# Designing a minibinder for a restriction-modification specificity domain

The target is a type I restriction modification DNA specificity domain protein from Eubacteriales.

Target sequence: MELLLEQISQITHGVVLNRIKPKVQSEGIEYPILSISQLLDEENGITDYEVPSVFVDKKKVGNLNLAREHSIVIGLTSFHRAAVLEKQHEGKIIPSNFVSIEFHNGIMDPYYFAWYFNEHPEIKLQRAIAIQGNSSVKVLSIHMIRQLMIECPDLATQMSIGKLYYYQKRKRLLLMERMKLEKSVLSEEMMQYLKKL

Starting minibinder: MSSVEFLRELLQRDFGEKIEDKDAKIDPIEYMFLKEMKSDANKMMAKRDLLDKKEQKELKEILKKAEKLIKRYEKQ

Computed backbone of the complex, before any changes:
């Protein structure tokens, strides 16, 4: 069964950072911010990246879009993929180069959606059709995202696919670490061989 | 971040709740991933001369936890 994404979720644009700044920085509240570079670093096994922050006008704290564990973010200006936010991102401001997606209870597994959006040919087709109707093709629009049709099998099927997708990405990280270890072992062996001369 | 610390963090992130909840079941996909982690931990242990004493202790802890979860699956 295909469902319209905006009917099964709350889709929220990220915050324009300039609009939430305090007049006096010392009177604001500091919040960490999510960035595309953090998401890219995590895909490459880098977890000790820098997390920038901004000060927020106390009167505008209610206008924030804050990251929650298992929310989806999609980069609008770049990083045109869906990422499921994990615990380390909780409470970060989601800036305006993202959209965030919160699914209604029991409708969609977030890792299934991330797989579907990122890899399924039907999404590539829907994006291609939307681009043909627009003169500017380098930026995803929130309107296009709201209009996506998503295949929604039963939740058990979604969870099975989502778990496979999750562990596919984890296995990639494990393999990258294995390669680093093997290189280090071989380097040590070459150094020991040289010392025996 | 060291390879031992990476493996410890991965185990904790993916299986930490199941380590604490002895009634939690392990599914076949988790079992396969746990066997991969155990295999990697054993490779690191075979080269323990490259590890400091703290890393060797952490690696033994990783192996213990992974084996416990693997045995849980095999008894299900």
């Amino acid at each position: 069964m295909e469902l319209l994404l905006e009917q099964i979720s709350q889709i929220t644009h990220g915050v324009v950072l300039n609009r939430i700044k305090p007049k006096v920085q010392s009177e604001g509240i500091e919040y960490p911010i999510l960035s595309i570079s953090q998401l890219l670093d995590e895909e490459n096994g880098i977890t000790d990246y820098e997390v920038p922050s901004v000060f927020v006008d106390k009167k505008k704290v209610g206008n924030l879009n804050l990251a929650r564990e298992h929310s989806i973010v999609i980069g609008l200006t770049s990083f045109h993929r869906a990422a499921v936010l994990e615990k380390q991102h909780e409470g970060k401001i989601i800036p305006s180069n993202f959209v965030s997606i919160e699914f209604h209870n029991g409708i969609m597994d977030p890792y299934y959606f991330a797989w579907y959006f990122n890899e399924h040919p039907e999404i590539k087709l829907q994006r291609a059709i939307a681009i043909q109707g627009n003169s500017s093709v380098k930026v995803l629009s929130i309107h296009m995202i709201r209009q996506l049709m998503i295949e929604c099998p039963d939740l058990a099927t979604q969870m099975s696919i989502g778990k496979l997708y999750y562990y596919q990405k984890r296995k990639r990280l494990l393999l990258m670490e294995r390669m680093k270890l093997e290189k280090s072992v071989l380097s040590e062996e070459m150094m020991q061989y040289l010392k025996k001369l | 971040m060291s390879s031992v610390e990476f493996l410890r963090e991965l185990l904790q992130r993916d299986f930490g709740e199941k380590i604490e909840d002895k009634d939690a079941k392990i599914d076949p996909i988790e079992y396969m991933f746990l066997k991969e982690m155990k295999s990697d931990a054993n490779k690191m242990m075979a080269k323990r001369d490259l590890l400091d004493k703290k890393e060797q202790k952490e690696l033994k802890e990783i192996l213990k936890k992974a084996e416990k979860l693997i045995k849980r699956y095999e008894k299900q």

Every structure and outcome here is a computer prediction, untested by experiment.

## Along both binder helices

Our first trial makes two swaps in the binder: arginine 13 to glutamate and methionine 44 to threonine. Arg13, on the first helix, forms a salt bridge with the target's Glu86 but sits near its positive Arg170. Met44, on the second, rests on the target's Leu181. The modelled interaction gets weaker. With no reliable placement for this variant, we cannot say which swap is responsible.

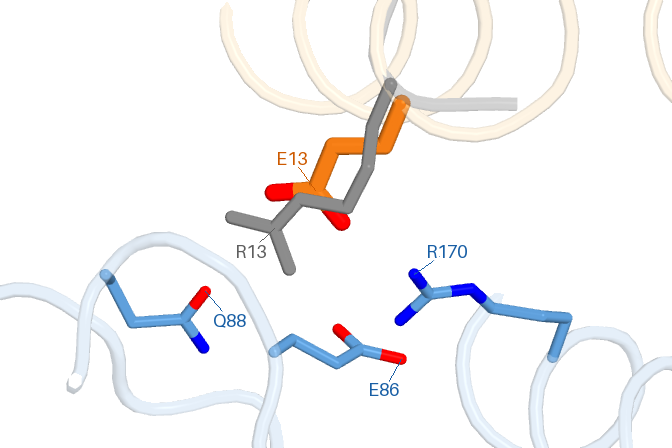
Arginine 13 to glutamate, overlaid on the earlier pose near target Glu86 and Arg170, with the old side chain gray, the new one orange and target residues blue. Dashes in these pictures mark polar contacts in a single prediction; the text counts only contacts that most of the models share.

Next we try phenylalanine 6 to isoleucine with leucine 50 to phenylalanine. Phe6 lies against the target's Leu173, Leu174 and Glu177, while Leu50, far along the second helix, meets its Val185 and Glu188. The predicted effect is negative. Both positions stay hydrophobic, but the complex is too uncertain to explain the loss.

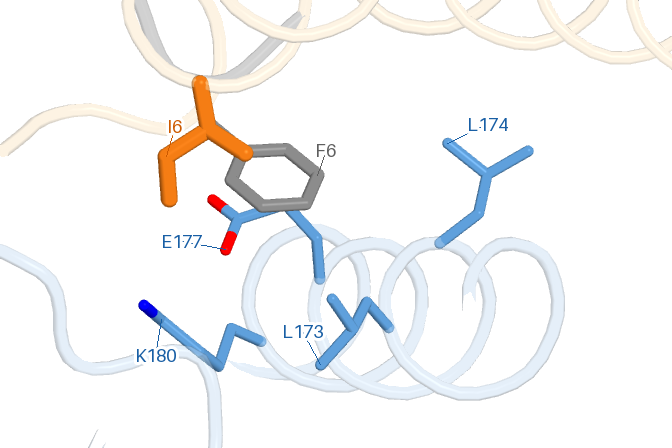
Phenylalanine 6 to isoleucine, overlaid on the earlier pose beside target Leu173, Leu174 and Glu177.

Now take arginine 13 to tyrosine and phenylalanine 33 to tryptophan. Arg13 has its salt bridge to target Glu86, and Phe33, on the second helix, nestles among target Tyr167, Arg170, Lys171 and Leu174. This variant is less likely to bind, by the model, and finds no convincing pose. Tryptophan may be too bulky, though the tyrosine could equally be responsible.

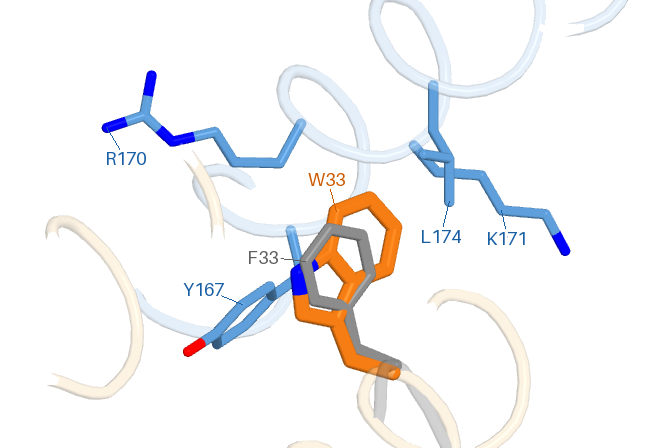
Phenylalanine 33 to tryptophan, overlaid on the earlier pose among target Tyr167, Arg170, Lys171 and Leu174.

## The middle of the second helix

What about phenylalanine 33 to leucine, alone, in that same cluster of target residues? The modelled interaction is essentially unchanged, and we keep the starting design. Leu33 touches only the target's Tyr167, and binder positions 40, 44 and 47 lose packing too. The contacts do not explain why this costs so little.

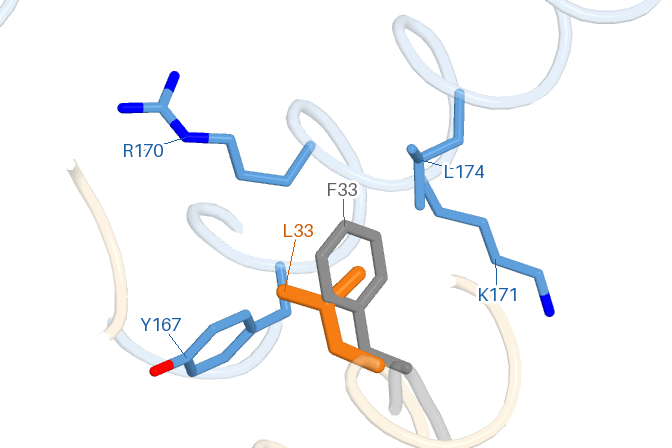
Phenylalanine 33 to leucine, with target Tyr167, Arg170, Lys171 and Leu174.

One turn back, we swap glutamate 30 to serine. Glu30 pairs with the target's Lys163 and leans on its Tyr167. The swap is predicted to destabilize the complex. No dependable pose emerges, but short, neutral serine presumably cannot replace either the charge or the reach of glutamate.

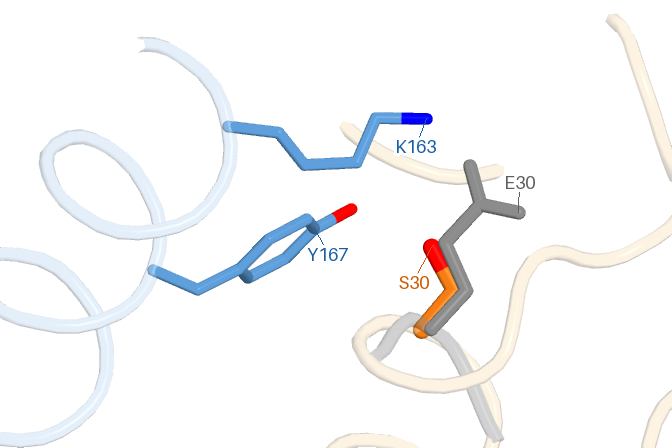
Glutamate 30 to serine, overlaid on the earlier pose near target Lys163 and Tyr167.

Then comes aspartate 40 to isoleucine. Asp40 touches the target's Leu174 and forms a salt bridge with its Arg178. The modelled interaction gets stronger, making this the best design so far. Ile40 packs against both residues, and the binder's Met37 now reaches Leu174, although a few contacts elsewhere drop away. An arginine's stem is greasy, so covering it and the neighboring leucine is probably worth more than the salt bridge.

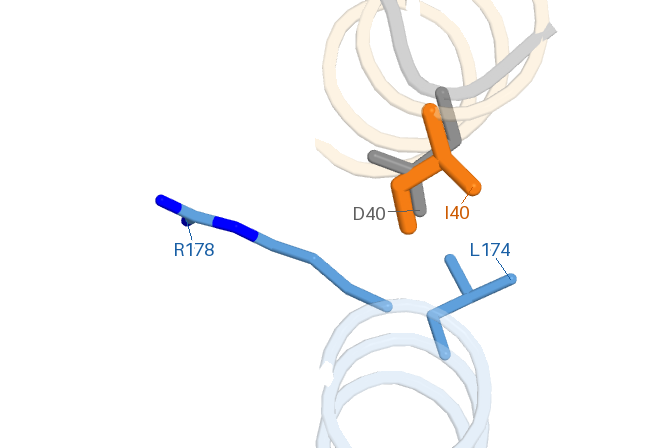
Aspartate 40 to isoleucine, beside target Leu174 and Arg178.

## The binder's tip and the flanks of the interface

With Ile40 in place, we try serine 2 to asparagine, in the binder's opening loop, where serine makes no lasting target contact. The predicted effect is neutral, so we leave it behind. The binder's Phe33 regains contact with target Lys171, but Asn2 itself stays clear of the target, which likely explains the indifference.

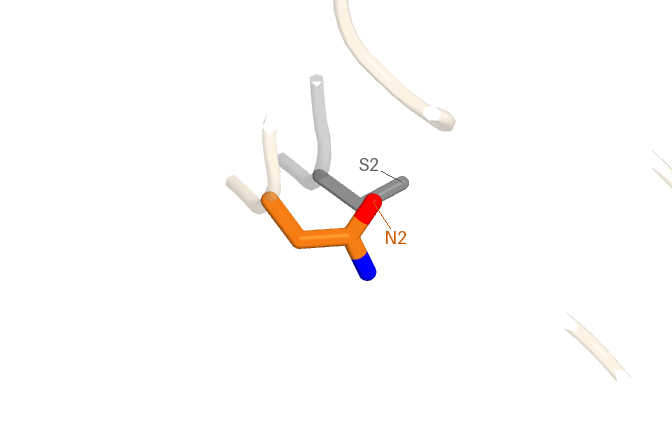
Serine 2 to asparagine, with no target residue close enough to draw.

The next trial combines glutamate 30 to tyrosine and lysine 47 to glutamine. Glu30 contacts the target's Lys163 and Tyr167, and Lys47, on the same helix, lies against its Val185. By the model, the pair is less likely to bind. Gln47 still meets Val185, whereas Tyr30 only grazes target Tyr166. The lost salt bridge to Lys163 is a plausible cause, consistent with the serine trial, though the swaps are not separated here.

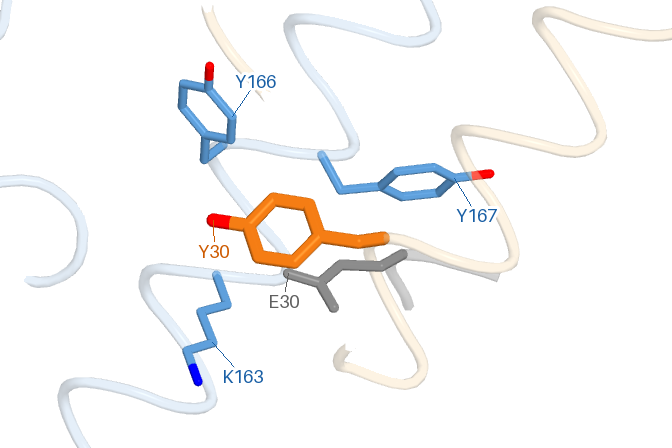
Glutamate 30 to tyrosine, near target Lys163, Tyr166 and Tyr167.

## The first helix

Here we make phenylalanine 6 to arginine together with arginine 13 to glutamate. Phe6 currently touches the target's Leu173 and Glu177, and Arg13 sits between its Glu86 and Arg170. The modelled interaction gets much stronger, and both swaps join the best design so far.

Glu13 forms a salt bridge with Arg170, turning repulsion into attraction. Arg6 packs against Glu177, despite approaching the like-charged Arg170, and the binder's Leu7 and Leu10 gain contacts around target Leu173 and Leu174. The charge reversal is an appealing explanation, but neither swap is tested alone. Remember that Glu13 also appeared in our first trial, with a different partner and a poorer prediction.

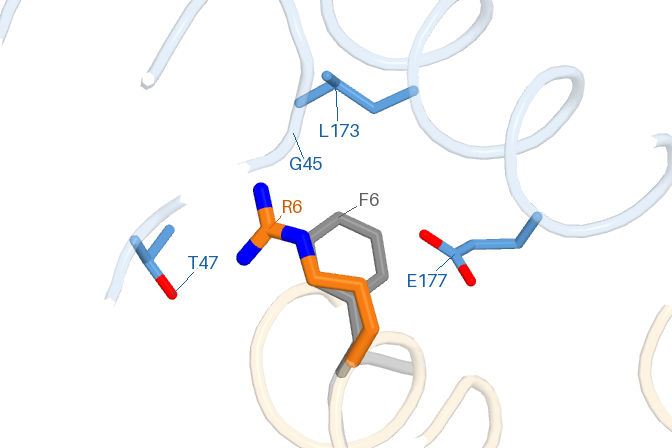
Phenylalanine 6 to arginine, near target Thr47, Leu173 and Glu177.

From there we try leucine 10 to tyrosine. Leu10 sits on the target's Leu173 and Leu174. The predicted effect is negative. Tyr10 keeps both contacts and adds target Arg170, while the binder's Glu30 loses packing against target Lys163. Perhaps the larger, more polar ring suits this leucine patch less well, but the contacts give no clear answer.

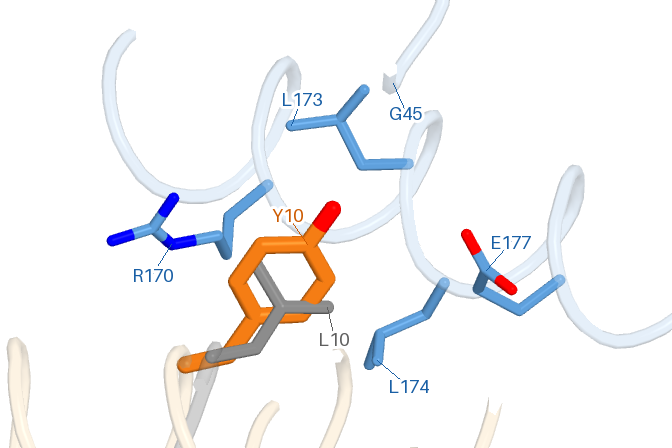
Leucine 10 to tyrosine, beside target Arg170, Leu173 and Leu174.

## The far end of the second helix

We turn to leucine 50 to tyrosine. In the best design so far, Leu50 only brushes the target's Val185. This swap is predicted to stabilize the complex, and we carry it forward. Tyr50 spreads across target Val185, Glu188 and Glu189, and hydrogen bonds to Glu189. A ring with a polar tip seems well matched to a surface that is part greasy and part acidic.

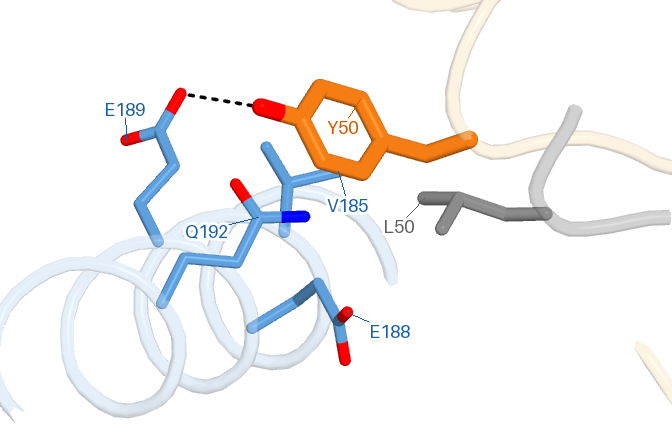
Leucine 50 to tyrosine, with target Val185, Glu188 and Glu189.

## Around the target's Tyr167 and Leu174

Consider phenylalanine 15 to isoleucine, on the first helix, where Phe15 rests against the target's Tyr167. The variant is far less likely to bind, by the model. Ile15 hardly reaches the tyrosine, and the binder's Phe33 loses touch with target Lys171. The likely lesson is that this spot needs the reach and flat face of an aromatic ring.

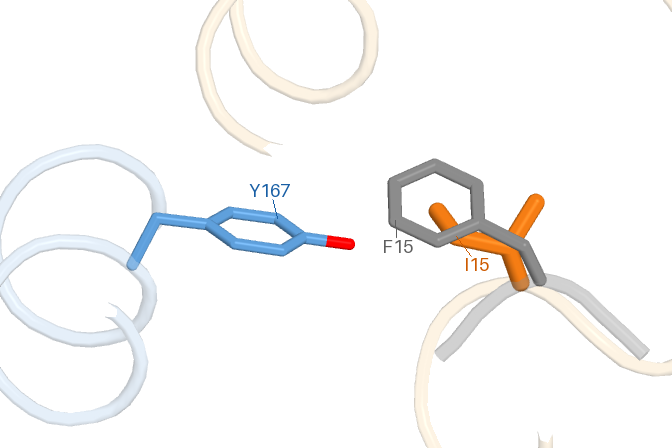
Phenylalanine 15 to isoleucine, next to target Tyr167.

Now for leucine 7 to phenylalanine, at a position that packs against the target's Leu174. The predicted stability of the complex is about the same, so Leu7 stays. Phe7 touches that same leucine, and a few second-helix contacts shift. Either hydrophobic side chain can apparently do this job.

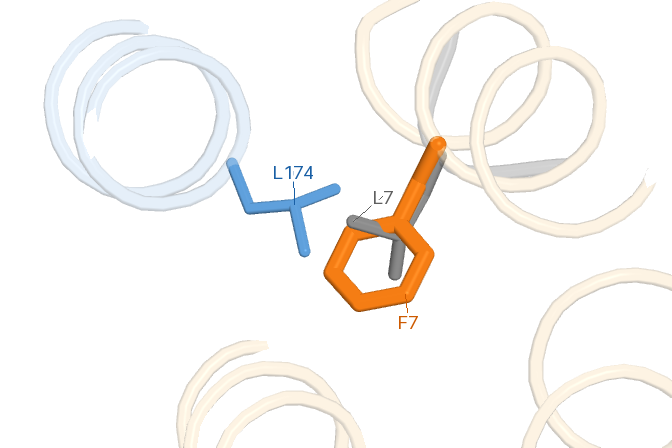
Leucine 7 to phenylalanine, next to target Leu174.

We then pair leucine 7 to tyrosine with aspartate 14 to tyrosine. Leu7 meets target Leu174. Asp14 hydrogen bonds to the target's Tyr166, touches its Tyr167 and forms a salt bridge with its Arg170. The modelled interaction becomes far weaker, leaving no trustworthy pose. Since position 7 tolerates a ring, suspicion falls on losing Asp14's polar network, although Tyr7's hydroxyl could also contribute.

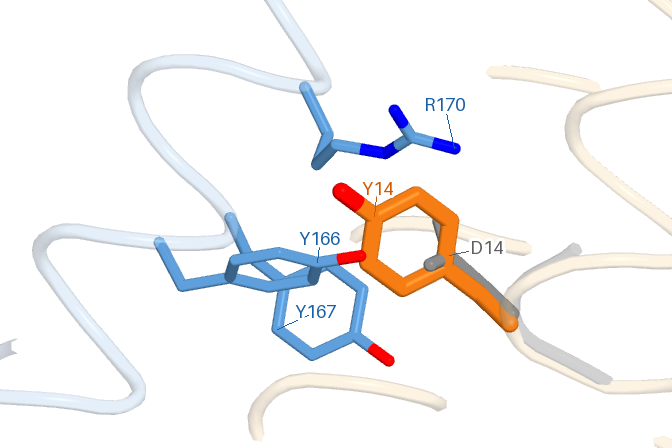
Aspartate 14 to tyrosine, overlaid on the earlier pose near target Tyr166, Tyr167 and Arg170.

## Contacts with the target's charged residues

Another trial takes glutamate 13 to histidine and tyrosine 50 to arginine. Glu13 pairs with the target's Arg170, and Tyr50 covers its Val185, Glu188 and Glu189. The predicted effect is strongly negative. His13 hydrogen bonds to target Glu86 and Tyr166 instead, and Arg50 retains only Glu188, through packing and a salt bridge. These new polar contacts apparently cannot replace what is lost, but we cannot divide the cost between the swaps.

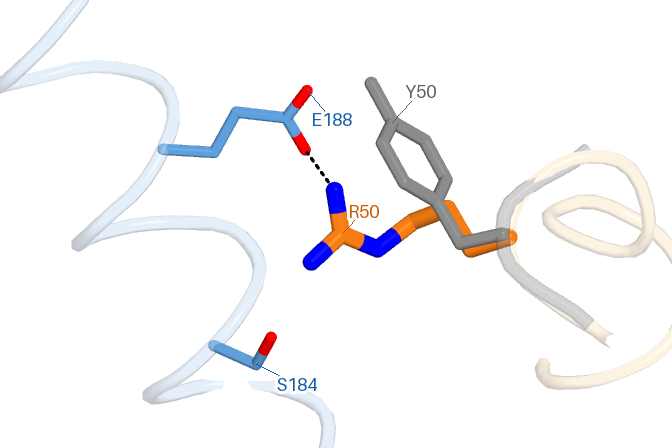
Tyrosine 50 to arginine, with the old binder overlaid on the new pose near target Ser184 and Glu188.

On the second helix, we try glutamate 30 to isoleucine and glutamate 36 to tryptophan. Glu30 contacts the target's Lys163 and Tyr167, and Glu36 lies against its Lys171. Together the swaps are predicted to destabilize the complex severely, and no credible pose remains. Removing two acids that face lysines may explain this, as may tryptophan's bulk.

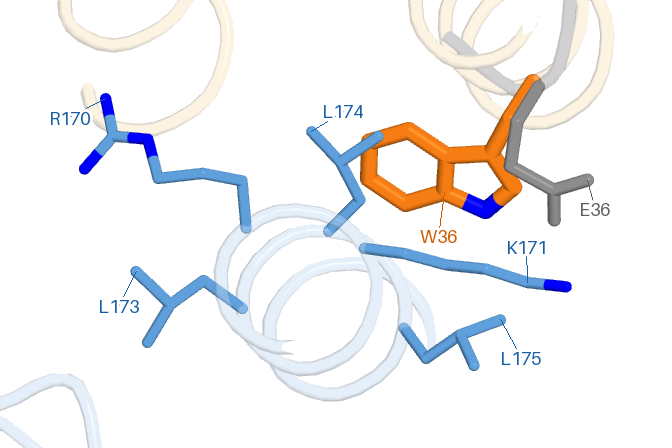
Glutamate 36 to tryptophan, overlaid on the earlier pose near target Arg170, Lys171 and Leu174.

## What this target wants

The best design overall carries Arg6, Glu13, Ile40 and Tyr50. Its modelled interaction is much stronger than the starting design's, and its interface is confidently predicted.

Final sequence: MSSVERLRELLQEDFGEKIEDKDAKIDPIEYMFLKEMKSIANKMMAKRDYLDKKEQKELKEILKKAEKLIKRYEKQ

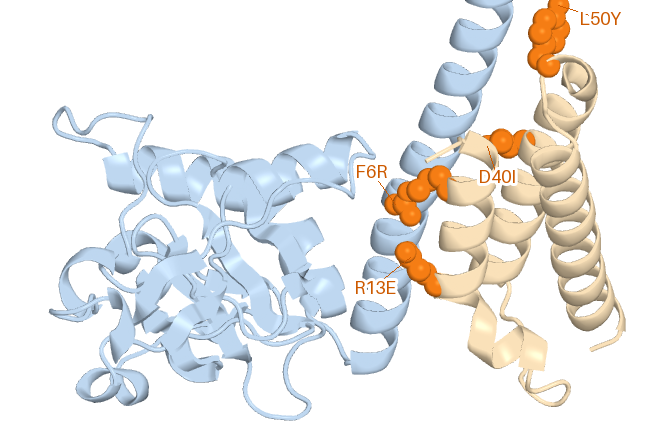
The whole final complex, with the target pale blue, the binder pale orange and side chains that differ from the start as orange spheres.

The predictions favor hydrophobic cover for the target's Leu173, Leu174 and the stem of Arg178, supplied by the binder's Leu7, Leu10 and Ile40. They favor an aromatic ring at binder position 15, against target Tyr167, and tyrosine at 50, where the target's Val185 meets its glutamates. Binder position 7 accepts leucine or phenylalanine, as does 33.

The favored charges are acids at binder positions 13 and 14, facing target Arg170, and at 30, facing target Lys163. The case for Glu13 and Asp14 rests on paired swaps, and Glu13's gain comes together with Arg6, which lies against target Glu177.

The predictions argue against tyrosine at binder position 10, trading Phe15 for isoleucine, and giving up Glu30, since every variant lacking that glutamate is less likely to bind, by the model.